Client: My binder covers a mostly helical surface, with an adjoining loop, on a bacterial nucleotidyltransferase substrate binding protein of the HI0074 family.

The target is: MKSGKLENSLINLRKATDRFAEALQEAQSSIVMDATIQWFEFTYELMWKTLKIFLEDIHGIRAVSPRLVFKEAYALSIIEQEDIFLEMIQSRNLLSHTYNEEQAEQIYKKCPLYLSAINDLYQRISVS

The starting minibinder is: RYMNLFELFLLARHSRKAAKKLIELIRFFGDSIEFILENLAPDYLSPEDTEKFKKFSKKVLKER

Backbone model:
């Protein structure tokens, strides 16, 4: 059973994943790469916060950071591959520091993998 | 360095480069700007700055 807060969060996460996917379909350019990385940041934030709400509402688990959220979700088999989500933490943290075009391209190239993992998570938590 | 849409908005009053990049990104995001503002702006901007961004983005999208 889903609360209204969780249901709204899932709707917004789905909209973000749709737009993230659309950005990834554009031909690579400086502006497309910048925008796609921002969709990663925004979708990541909505994703871990949606998962946080899910853990609290459905499982009675309060996790207050992305790392704790992903650890609990892995322990409950909500996510099957924790290491991809831990890599997203690292990529998200890199965006908060000074970095260069090569680092931006590395994150951009990983975005399809990240979106696939976020989509798998979305499907898992939207069914319950 | 990488700066998201909201960080660019705050810097734009001090940097022509940031303002130019901001406009380019607003045009790329298009109609998604409203969704981004509604769901993500509270994490980055005051309510006052959110309203300023909303007005600015509408002007940018109208001008194309």
């Amino acid at each position: 059973m889903k609360s209204g807060k969780l249901e709204n969060s899932l709707i917004n996460l789905r909209k973000a994943t749709d737009r993230f996917a659309e950005a990834l379909q554009e031909a690579q350019s400086s502006i497309v790469m910048d925008a796609t990385i921002q969709w990663f940041e925004f979708t990541y934030e909505l994703m871990w916060k949606t998962l946080k709400i899910f853990l609290e509402d459905i499982h009675g688990i309060r996790a207050v950071s992305p790392r704790l959220v992903f650890k609990e979700a892995y322990a409950l088999s909500i996510i099957e591959q924790e290491d991809i989500f831990l890599e997203m933490i690292q990529s998200r943290n890199l965006l908060s520091h000074t970095y260069n075009e090569e680092q931006a391209e590395q994150i951009y190239k990983k975005c399809p993998l990240y979106l696939s993992a976020i989509n798998d998570l979305y499907q898992r938590i939207s069914v319950s | 360095r990488y700066m998201n849409l909201f960080e660019l908005f705050l810097l734009a009053r001090h940097s022509r480069k940031a303002a130019k990049k901001l406009i380019e990104l607003i045009r790329f995001f298009g109609d998604s700007i409203e969704f981004i503002l509604e769901n993500l702006a509270p994490d980055y901007l005051s309510p006052e700055d959110t309203e300023k961004f909303k007005k600015f983005s509408k002007k940018v999208l109208k001008e194309r």

Consultant: All structures and binding effects here are computed estimates that await experimental confirmation. Each trial replaces binder residues in the parent, the best design so far.

Client: Does phenylalanine in place of Leu40 improve binding?

Consultant: Yes, predicted binding improves. Both side chains sit against the target's Phe42 and Leu46, but the larger ring probably fills that hydrophobic patch better. This becomes the parent.

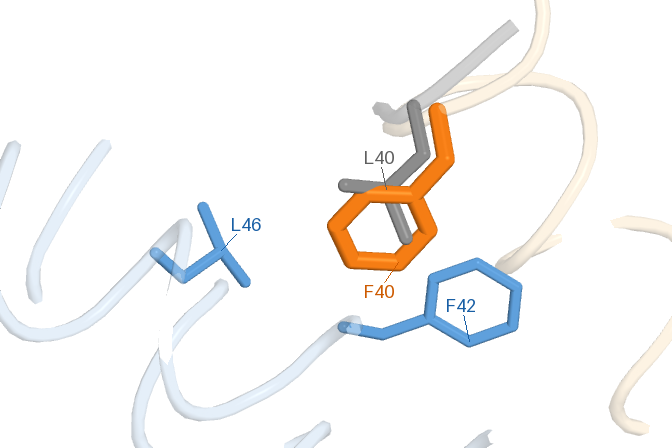
Phenylalanine in place of Leu40 beside target Phe42 and Leu46, with old side chain gray, new orange and target blue. The close-ups each come from a single predicted structure, whose polar contacts are dashed; the description keeps to bonds found in a majority of the models.

Client: Would you order arginine in place of Lys21, tyrosine in place of Phe28 and aspartate in place of Ser32?

Consultant: Yes, modelled binding is better, so all three carry forward. Arg21 keeps the salt bridge to target Asp34 and adds a hydrogen bond to Ser30. Tyr28 hydrogen-bonds to target Glu26, and Asp32 turns a hydrogen bond with target Arg19 into a salt bridge. Any could contribute.

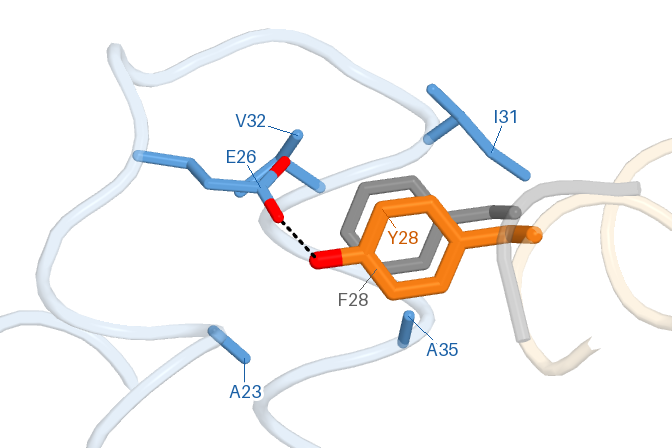
Tyrosine in place of Phe28, near target Glu26 and Ala35.

Client: How does leucine in place of Tyr28 change affinity?

Consultant: It is predicted to lower it. Leucine reaches the target's Ile31 and Val32 but cannot hydrogen-bond to Glu26, suggesting that tyrosine's hydroxyl is useful.

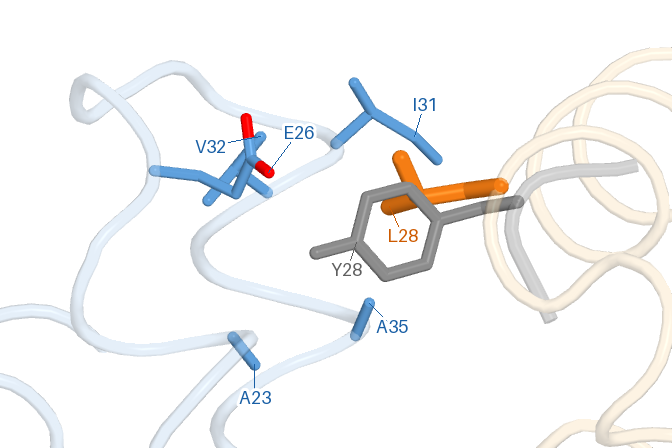
Leucine in place of Tyr28, near target Glu26, Ile31 and Val32.

Client: Does tyrosine in place of Phe29 improve on the parent?

Consultant: No, computed binding declines. The ring still meets target Ala35 and Trp39, while packing against Gln38 gives way to a hydrogen bond. A polar group may be unwelcome here.

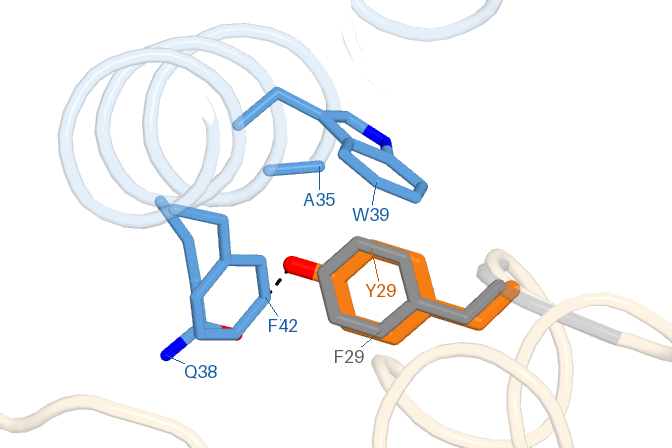
Tyrosine in place of Phe29, near target Ala35, Gln38 and Trp39.

Client: Is leucine in place of Phe29, with glutamate in place of Asp32, better or worse?

Consultant: Far worse, by prediction. Glu32 preserves the salt bridge to target Arg19, whereas Leu29 loses target Ala35 and Gln38, touching only Trp39. The missing ring is the likelier cause.

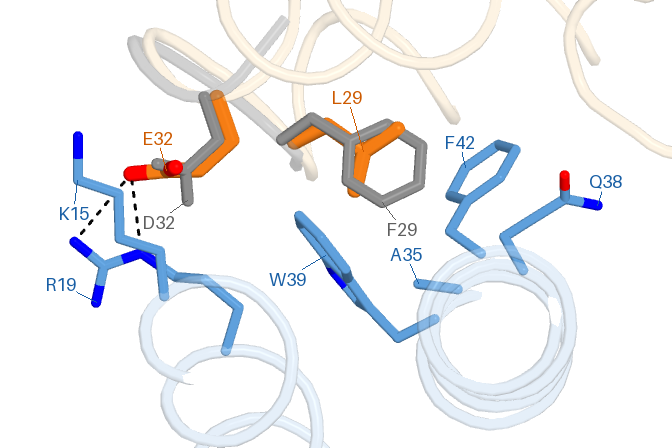
Leucine in place of Phe29 and glutamate in place of Asp32, near target Arg19 and Trp39.

Client: What do tyrosine in place of Leu25 and arginine in place of Phe40 do to affinity?

Consultant: Expected affinity falls sharply. Tyr25 hydrogen-bonds to target Asp34 but leaves Ala35. Arg40 pairs with target Glu41, yet loses Leu46 and approaches the positive Lys49 and Arg92. Lost packing and repulsion may both hurt.

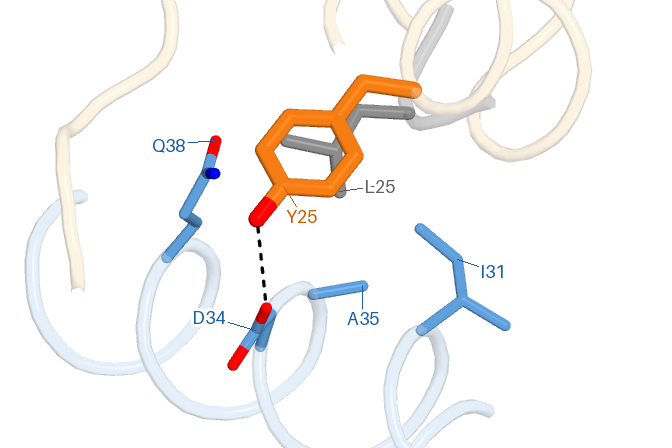
Tyrosine in place of Leu25, near target Asp34 and Ala35.

Client: Does isoleucine in place of Leu5 improve binding?

Consultant: No, predicted binding is on a par, and the parent stays. Contact with target Phe42 goes, but the hydrogen bond to target Gln38 survives, since it uses the binder's backbone.

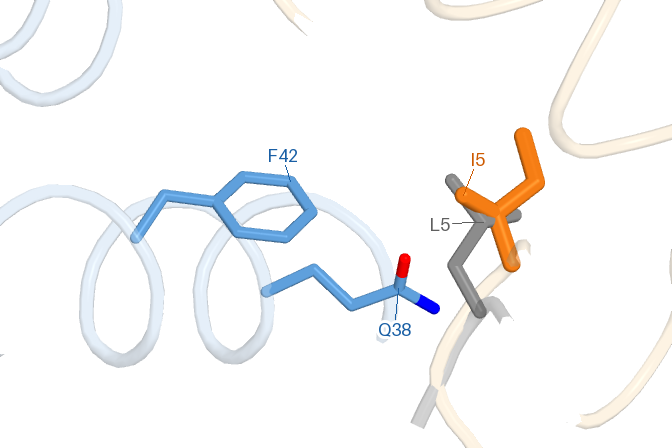
Isoleucine in place of Leu5, near target Gln38 and Phe42.

Client: Should I order tryptophan in place of Leu25 with serine in place of Asp32?

Consultant: Modelled binding drops steeply, so I would pass. Trp25 trades target Ala35 for Gln38, perhaps fitting poorly where leucine nestled. Ser32 reduces the salt bridge with target Arg19 to a hydrogen bond.

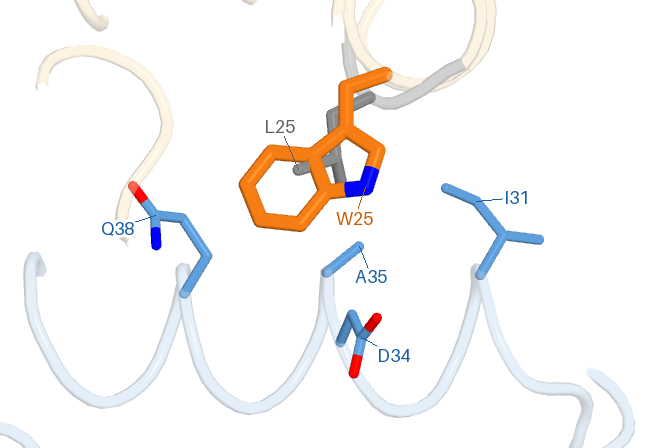
Tryptophan in place of Leu25, near target Ile31, Ala35 and Gln38.

Client: How do serine in place of Tyr2 and methionine in place of Phe40 affect affinity?

Consultant: They lower computed affinity. In the binder's opening loop, Tyr2 lies across target Met33, Asp34, Tyr99 through Glu101, and Ala104; little serine keeps only Tyr99. Met40 also loses target Leu46, so either could be responsible.

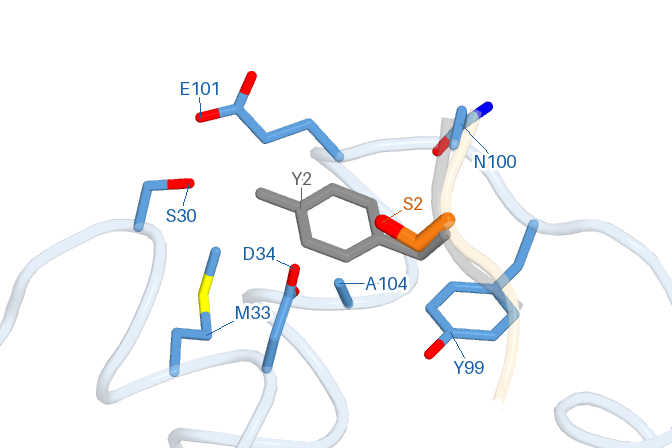
Serine in place of Tyr2, near target Met33, Tyr99 and Glu101.

Client: Does binding improve with methionine in place of Arg1 and lysine in place of Phe29?

Consultant: No, it is predicted to decline greatly. Met1 rests on target Thr98, which arginine only grazes. Lys29 hydrogen-bonds to the backbone of target Ala35 but abandons Trp39, probably a poor exchange for aromatic packing.

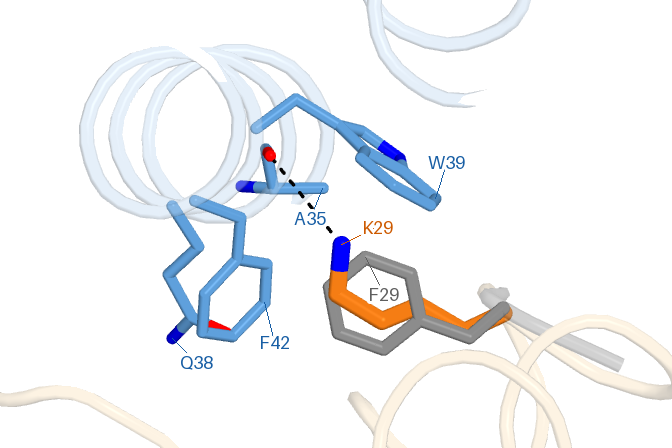
Lysine in place of Phe29, near target Ala35 and Trp39.

Client: Is methionine in place of Arg1, with glutamate in place of Asp43, better or worse?

Consultant: Better in the predictions, making this the parent. Met1 again meets target Thr98. Asp43 has no stable partner, while the longer glutamate bridges to target Lys49 despite nearby Glu45. Binder Tyr44 also gains hydrogen bonds to target Glu41 and Arg92. The credit cannot be divided, but Lys29 now looks like the previous trial's problem.

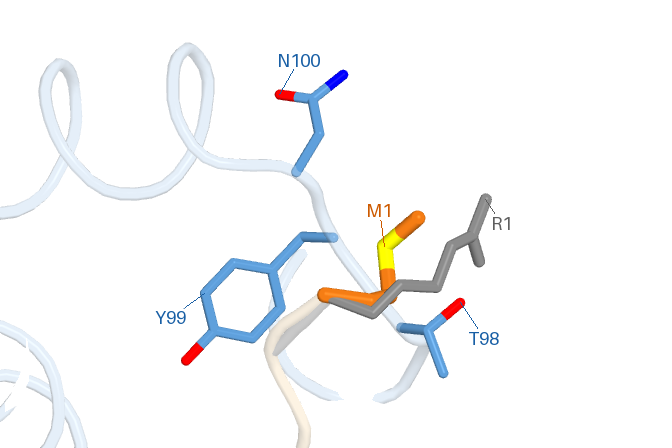
Methionine in place of Arg1, near target Thr98 and Tyr99.

Client: How does affinity respond to serine in place of Glu24, leucine in place of Phe35 and arginine in place of Phe40?

Consultant: Predicted affinity falls. Ser24 still touches target Ile31, but Leu35 loses target Ala16 and Trp39, and Arg40 again approaches target Lys49 and Arg92. Removing the rings plausibly explains it.

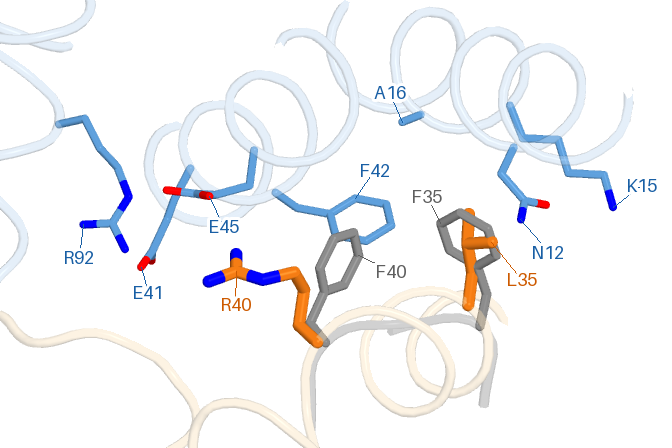
Leucine in place of Phe35 and arginine in place of Phe40, near target Ala16, Phe42 and Arg92.

Client: Do phenylalanine in place of Leu5, valine in place of Leu25 and isoleucine in place of Tyr44 improve binding?

Consultant: No, computed binding is much weaker. Phe5 keeps leucine's contacts, but the shorter Val25 reaches only target Ile31, and Ile44 forfeits the hydrogen bonds to target Glu41 and Arg92. Both losses may matter.

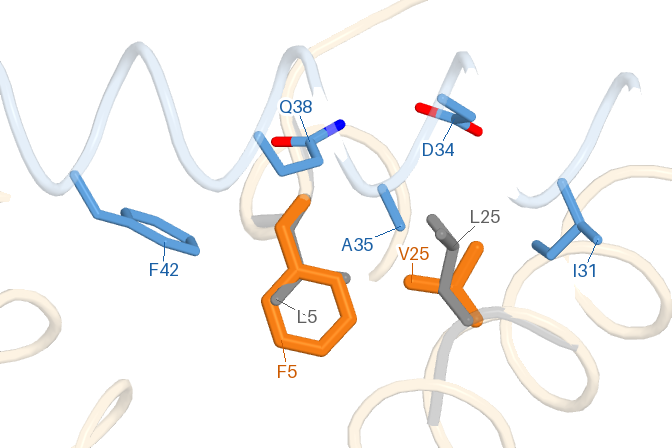
Valine in place of Leu25 and phenylalanine in place of Leu5, near target Ile31 and Phe42.

Client: Would you order phenylalanine in place of Leu5 with lysine in place of Leu25?

Consultant: No, modelled binding drops. Phe5 shifts from target Phe42 to Gln38. Lys25 gains a salt bridge to target Asp34, which may not repay leaving the nonpolar Ile31 and Ala35.

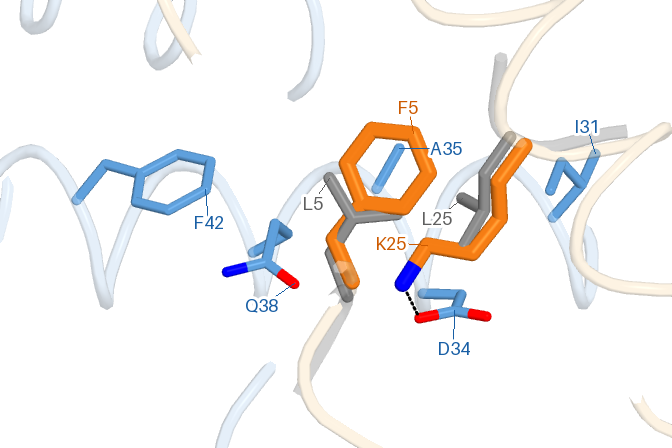
Lysine in place of Leu25 and phenylalanine in place of Leu5, near target Asp34 and Gln38.

Client: What happens to affinity with valine in place of Phe35, valine in place of Ile36 and methionine in place of Phe40?

Consultant: Expected affinity plunges. Val36 retains target Trp39 and Phe42, but Val35 loses the ring's whole footing on target Asn12, Lys15, Ala16 and Trp39. Met40 misses target Leu46. The smaller side chains probably leave this surface poorly covered.

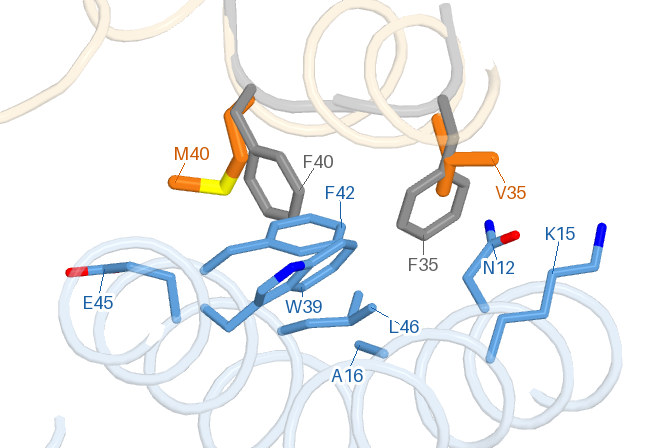
Valine in place of Phe35 and methionine in place of Phe40, near target Trp39 and Leu46.

Client: Does binding improve with aspartate in place of Asn4, lysine in place of Glu24 and threonine in place of Leu25?

Consultant: No, predicted binding declines severely. Asp4 exchanges a hydrogen bond with target Glu41 for likely repulsion, while Lys24 and Thr25 merely brush target Ile31, which their predecessors lie against.

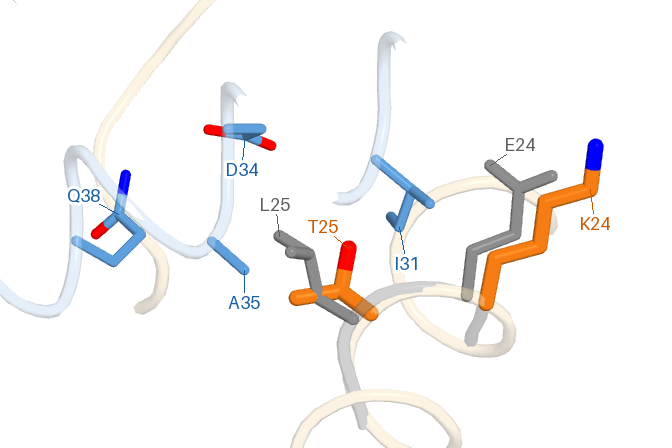
Threonine in place of Leu25 and lysine in place of Glu24, near target Ile31.

Client: Is isoleucine in place of Leu5 better or worse in the present parent?

Consultant: Neither; computed binding is about the same, so leucine stays. Again the backbone bond to target Gln38 persists, and the lost contact with target Phe42 seems dispensable.

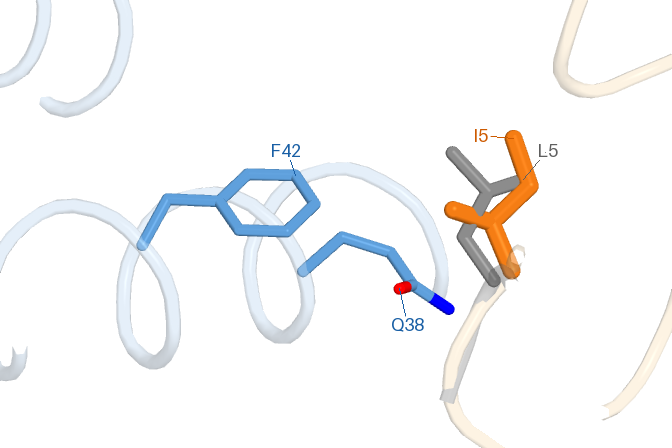
Isoleucine in place of Leu5, beside target Gln38 and Phe42.

Client: Which design is best overall?

Consultant: The one carrying Met1, Arg21, Tyr28, Asp32, Phe40 and Glu43. Its interface is confidently modelled, and its predicted binding is far better than the starting design's.

Its sequence is: MYMNLFELFLLARHSRKAAKRLIELIRYFGDDIEFILENFAPEYLSPEDTEKFKKFSKKVLKER

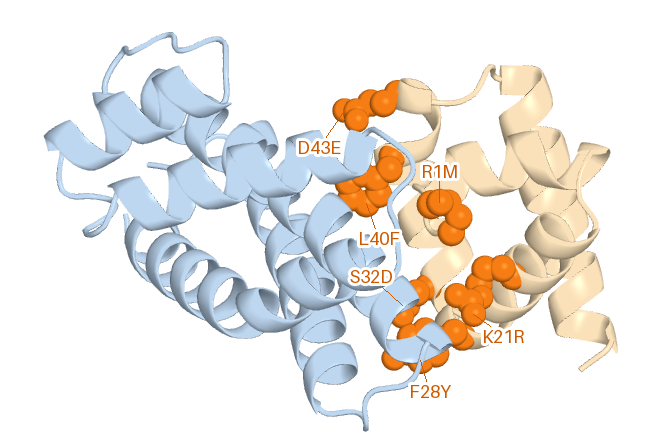
The final complex, target pale blue and binder pale orange, with changed side chains as orange spheres.

Client: What does this target want from a binder?

Consultant: The predictions favor a hydrophobic center: binder Phe29, Phe35 and Phe40 over the target's Ala35, Trp39, Phe42 and Leu46, with binder Leu25 against Ile31 and Ala35. Around it they favor matched polar partners, binder first: Arg21 with Asp34, Tyr28 with Glu26, Asp32 with Arg19, Glu43 with Lys49, and Tyr44 with Glu41 and Arg92. Binder Tyr2 covers the target's loop, while position 5 accepts leucine or isoleucine.

They disfavor shrinking the central rings, adding polarity at 29, resizing or charging Leu25, and placing a positive charge at 40 or a negative one at 4. Most of this comes from combined replacements, so the evidence is most direct for Tyr28, Phe29 and Phe40.